# Side-chain requirements of a nanobody interface with a DUF488 family protein

A tyrosine on a helix near the C-terminus marks the site studied on this DUF488 family protein from Bacteroidales. Around it lie an N-terminal strand, an arginine-bearing loop and several helical glutamates.

Target sequence: MCTIKLKRAYDAPEATDGFRIFVEMIWPRGLSHARFHYNLWEKAIAPSSELREWFHSDPSSRWPEFEERYKAELQQSRLFAKFKELVMQRPVVTLLYASRDRGRNNATVIYETLTAPALQTE

Starting nanobody (VHH): QVQLQESGGGLVQAGGSLRLSCAASGNWFDFLRMGWYRQAPGKEREFVAAIKYSGTTKYADSVKGRFTISRDNAKNTVYLQMNSLKPEDTAVYYCASFFDRYWGQGTQVTVSS

Both chains are numbered sequentially, without an antibody scheme, and the target tyrosine is Y111. All structures and outcomes here are computational predictions, and none has been checked by experiment. Each variant changes the binder and is compared with the best design so far, from which it is made.

1. W28E makes the modelled interaction far weaker. The CDR1 tryptophan rests against target L6 and R102, whereas the glutamate variant cannot be placed reliably. Glutamate could in principle pair with arginine, but it probably cannot replace a broad ring that covers both a leucine and an arginine.

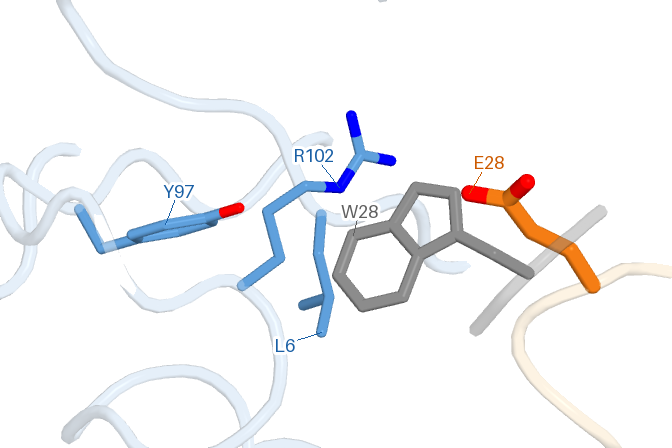
W28E is shown beside target L6, Y97 and R102, with the old side chain gray, the new one orange and target residues blue. In every panel, a dashed line is a polar contact in that particular model; the text counts only contacts that most of the models share.

2. With R33D+F98T, the modelled interface deteriorates sharply. Beforehand, R33 in CDR1 grazes target E112 and F98 in CDR3 lies against target Y111 and T115; afterwards no dependable arrangement emerges. An acid near E112 and the loss of hydrophobic surface are both plausible causes.

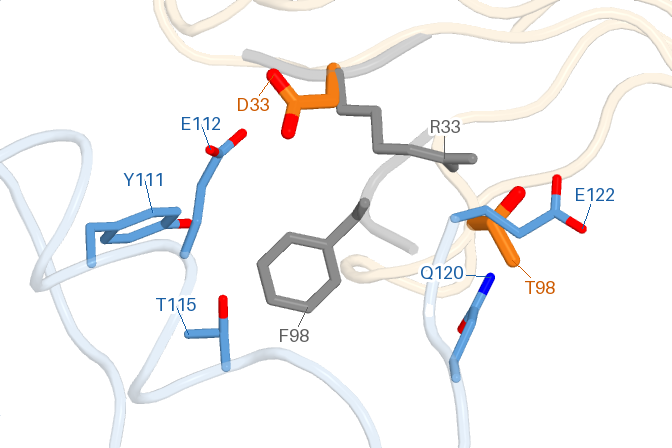
R33D+F98T is laid onto the earlier design's pose near target Y111, E112 and T115.

3. D30E+Y53W gives a much weaker modelled interaction. In CDR1, position 30 loses its light touch on target Y111. In CDR2, tryptophan keeps the tyrosine's contact with target G103 but not with R102. These modest losses do not readily explain so large an effect.

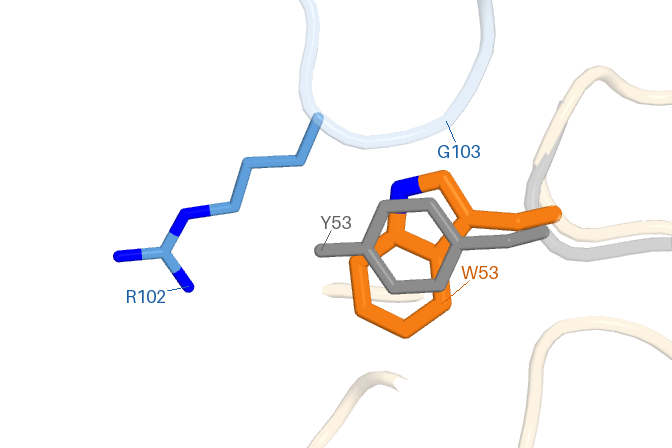
Y53W is shown with target R102 and G103.

4. F29W+D100E improves the modelled interface, and both changes are carried forward. The larger CDR1 ring still covers target K5, L6 and Y111, although a backbone hydrogen bond to Y111 disappears. E100 in CDR3 brushes target Q120, where aspartate had no stable partner. Meanwhile, the salt bridge to target E112 passes from binder K52 to R33, which also approaches the like-charged target K71. Neither change can be credited alone.

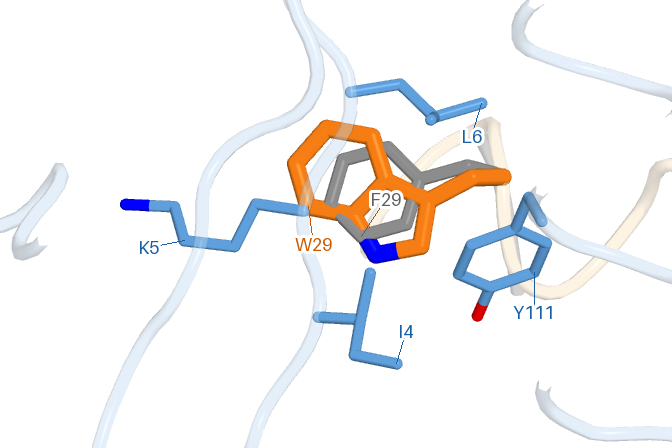
F29W is shown with target I4, K5, L6 and Y111.

5. Repeated on this new background, D30E+Y53W leaves the modelled interaction essentially unchanged and is not kept. Binder position 30 still grazes target Y111, and W53 now preserves contact with both target R102 and G103. The contrast with variant 3 suggests that the cost of a change depends on the surrounding sequence.

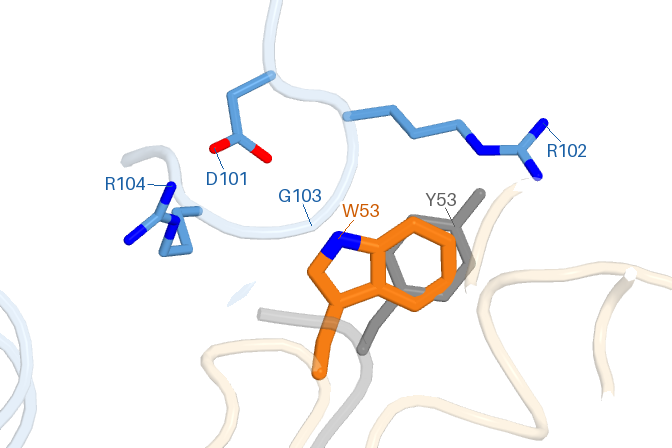
Y53W is shown against the target loop from D101 to R104.

6. Under D30E alone, the modelled interface holds steady, and aspartate is retained. Either acid only skims target Y111, so the extra methylene seems to matter little here. A new hydrogen bond from binder W29 to the backbone of target I4 brings no evident benefit.

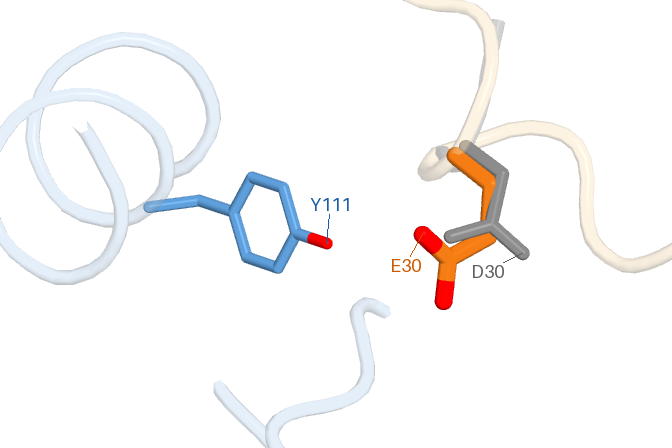
D30E is shown beside target Y111.

7. The modelled interaction gets weaker with D30V+F99I. Valine remains marginal to target Y111. In CDR3, F99 spans target E112, A116, P117 and Q120, while isoleucine settles on Y111 and E112 and the binder shifts. The smaller side chain may lack the reach to cover the loop beyond the helix, although the valine could also contribute.

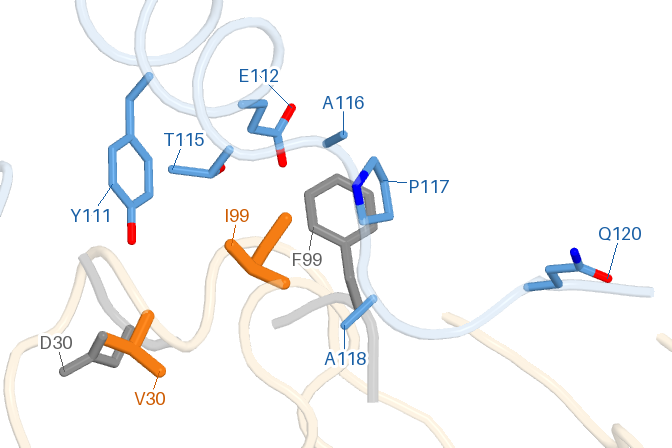
D30V+F99I is shown with target Y111, E112, A116, P117 and Q120.

8. W29Y+Y53W strengthens the modelled interaction and becomes the best design so far. Both rings keep their predecessors' target partners: K5, L6 and Y111 for position 29, and R102 and G103 for position 53. New hydrogen bonds form nearby, from binder W28 to the backbone of target R102 and from binder D30 to target Y111. Together, the new rings may let CDR1 seat more closely.

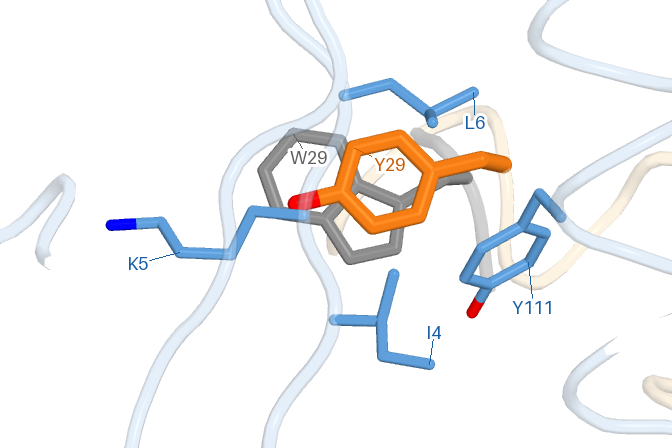
W29Y is shown with target I4, K5, L6 and Y111.

9. Y29R+F98G causes the modelled interface to deteriorate. Arginine keeps the tyrosine's contacts and adds a hydrogen bond to the backbone of target I4, but glycine gives up the contacts of F98 with target Y111 and T115. Lost CDR3 packing, greater flexibility or the missing ring at position 29 could each be responsible.

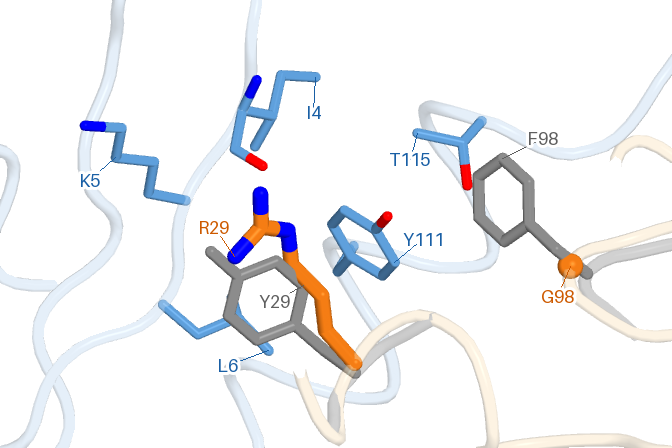
Y29R+F98G is shown with target I4, K5, L6, Y111 and T115.

10. With F98I, the modelled interaction gets stronger, and the change is carried forward. Isoleucine lies against target E112 instead of Y111 and T115. Binder R101 gains hydrogen bonds to the side chain and backbone of target T115, and binder L32 reaches target G103. A compact hydrophobic residue probably maintains packing on the helix while leaving room for the arginine.

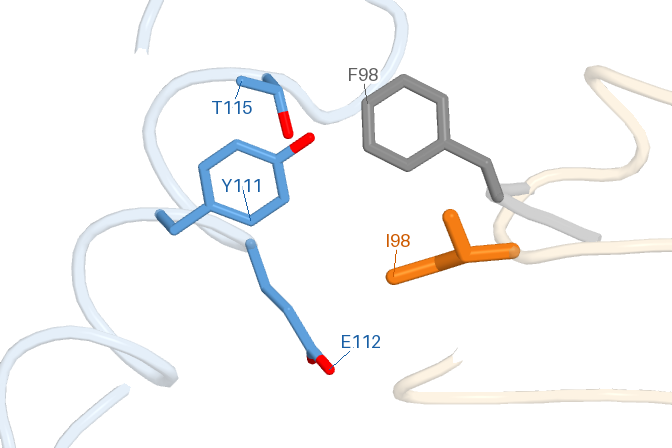
F98I is shown with target Y111, E112 and T115.

11. R33N+K52N weakens the modelled interaction greatly. Binder R33 forms a salt bridge with target E112, and K52 in CDR2 with target E67 and E68. The asparagines retain only a faint contact with E112 and a hydrogen bond to E67, and binder R101 releases target T115. Short, neutral amides appear to be poor substitutes for cations at this acidic patch, though the two losses cannot be separated.

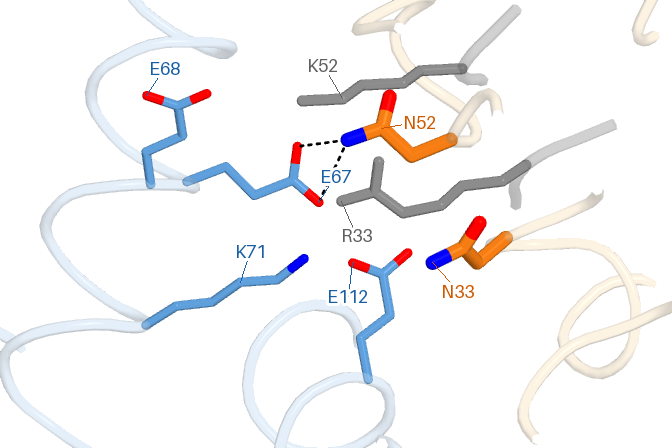
R33N+K52N is shown with target E67, E68, K71 and E112.

12. The modelled interface deteriorates under Y29W. Tryptophan covers the same target K5, L6 and Y111 and hydrogen-bonds to the I4 backbone, yet binder R101 loses its bond to the side chain of target T115. This single change shows that tyrosine is preferred in this background, perhaps because the bulkier ring subtly alters how the binder sits.

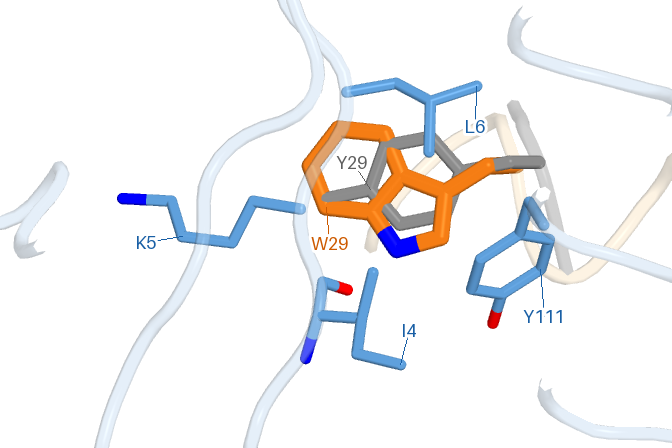
Y29W is shown with target I4, K5, L6 and Y111.

13. L32Y+F99I yields a far weaker modelled interaction. In CDR1, tyrosine keeps the leucine's contacts with target T108 and E112 but loses G103, while position 99 moves from target A116 and P117 to Y111 and T115. The binder shifts, and its W28 and D30 lose their hydrogen bonds. New framework contacts with the target's tail do not compensate. Crowding at position 32 is plausible, and F99I also accompanies the shift in variant 7.

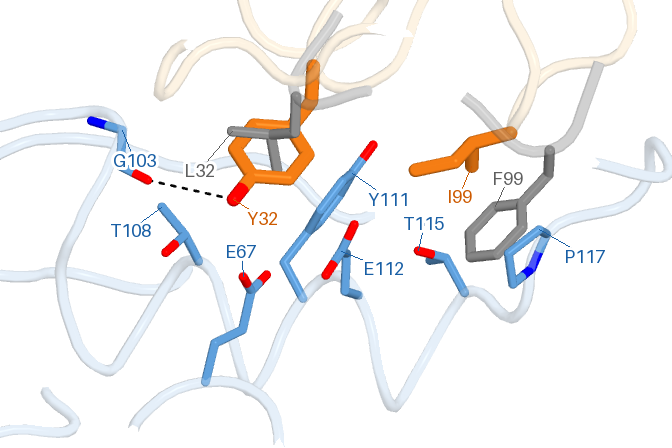
L32Y+F99I is shown with target G103, T108, Y111, E112, T115 and P117.

14. After L32I+S54E, the modelled interface deteriorates severely. Leucine fits against target G103, T108 and E112, which its β-branched isomer scarcely reaches. In CDR2, glutamate lies against target R104, which serine only grazed, but binder K52 loses its salt bridge to target E68. Poorer shape at position 32 or an acid that distracts K52 might explain the result.

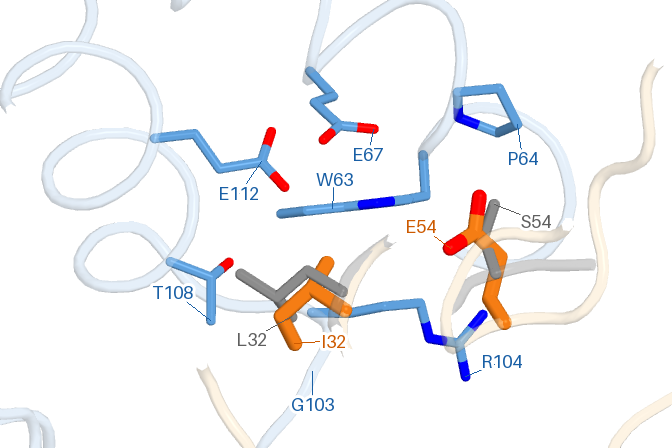
L32I+S54E is shown with target W63, G103, R104, T108 and E112.

15. Y29S+R33K makes the modelled interaction much weaker. Of the tyrosine's target partners, serine keeps only L6. Lysine fails to retain the arginine's salt bridge with target E112 and merely brushes T121 as the binder moves. Conserving charge thus does not secure the bridge, at least when the ring at position 29 is also removed.

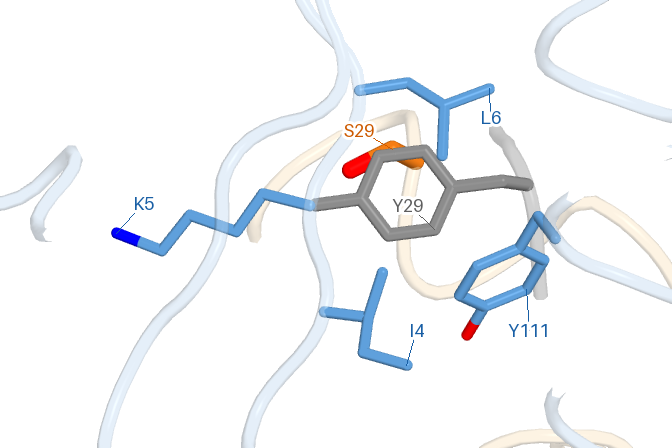
Y29S is shown with target I4, K5, L6 and Y111.

16. S54Q+R101Y brings a steep deterioration of the modelled interface. Binder S54 is peripheral, skimming target W63 and R104, whereas binder R101 hydrogen-bonds to target T115. The variant has no trustworthy placement. Loss of the arginine's bonds is a likely cause, but a longer side chain at position 54 cannot be excluded.

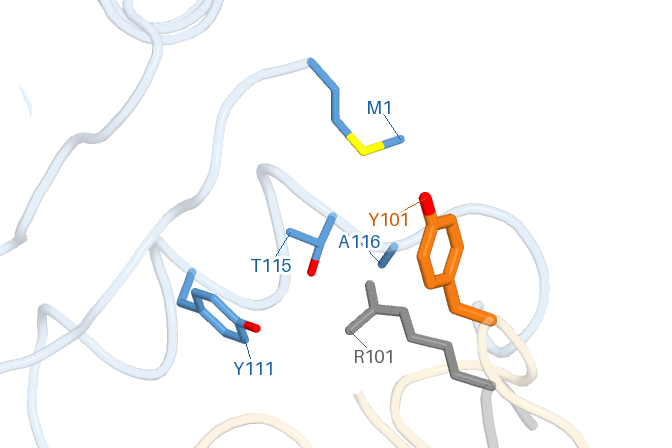
R101Y is shown with target M1, Y111, T115 and A116.

17. The modelled interaction gets far weaker with W28D+S54G, and the binder's position becomes uncertain. Aspartate replaces a ring that covers target L6, Y97 and R102 and hydrogen-bonds to the R102 backbone, while glycine removes only a lightly engaged serine. The resemblance to variant 1 points to position 28 as the probable cause.

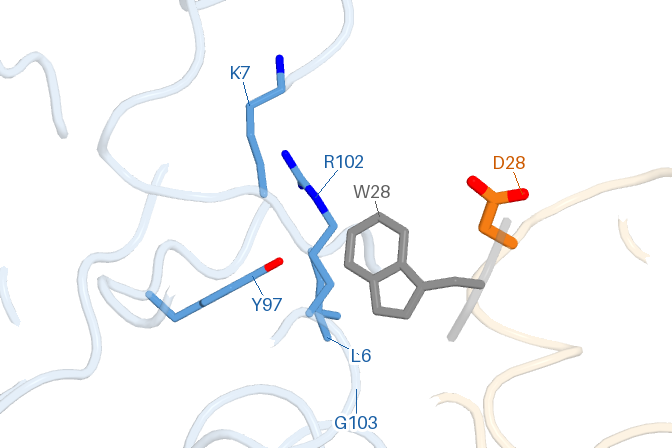
W28D is shown with target L6, K7, Y97, R102 and G103.

18. With Y29F+D30R, the modelled interface deteriorates greatly, leaving no reliable complex to inspect. Phenylalanine removes the hydroxyl from the ring that meets target K5, L6 and Y111, and arginine replaces the aspartate bonded to Y111. A long cation may be unwelcome near the target's basic strand and loop, but the two effects are not separated.

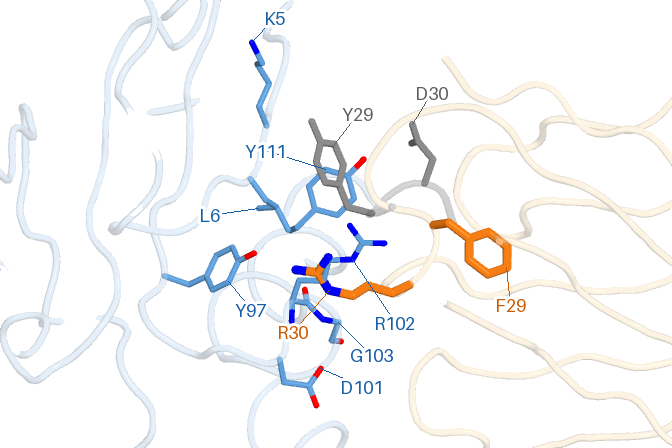
Y29F+D30R is laid onto the earlier design's pose near target K5, L6, R102 and Y111.

The best design overall is variant 10, which differs from the start by F29Y+Y53W+F98I+D100E. Its modelled interaction is far stronger than that of the starting nanobody, and its interface is predicted with confidence.

Final sequence: QVQLQESGGGLVQAGGSLRLSCAASGNWYDFLRMGWYRQAPGKEREFVAAIKWSGTTKYADSVKGRFTISRDNAKNTVYLQMNSLKPEDTAVYYCASIFERYWGQGTQVTVSS

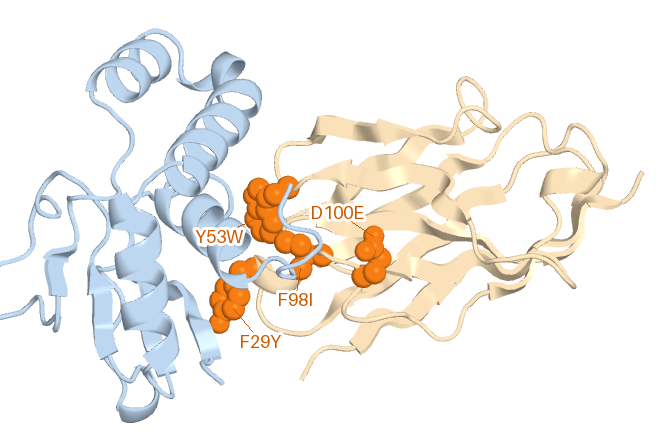
The whole final complex is shown with the target pale blue, the binder pale orange and the side chains that differ from the start as orange spheres.

The predictions favor a binder anchored by an aromatic CDR1. Tryptophan at position 28 covers target L6, Y97 and R102, and tyrosine at 29 suits target K5, L6 and Y111 better than tryptophan does. In CDR3, isoleucine at 98 is preferred to phenylalanine along the target helix. These preferences rest on single changes.

Paired changes give less direct support for leucine at binder position 32, against target G103, T108 and E112, and for long cations at 33 and 52, facing target E112, E67 and E68. They likewise favor phenylalanine at 99 over target A116 and P117, and arginine at 101 beside target T115. Binder D30 supplies a hydrogen bond to target Y111, while binder W53 and E100 are compatible with the modelled interface without a demonstrated benefit of their own.

The predictions argue most clearly against an acid at binder position 28. More tentatively, they disfavor serine at 29, arginine at 30, reshaping 32 or 99, removing the side chain at 98, and neutralizing the cations that face the target's glutamates. An added hydrogen bond is not sufficient reason to keep a change, since the one to target I4 appears repeatedly without any gain in the modelled interaction.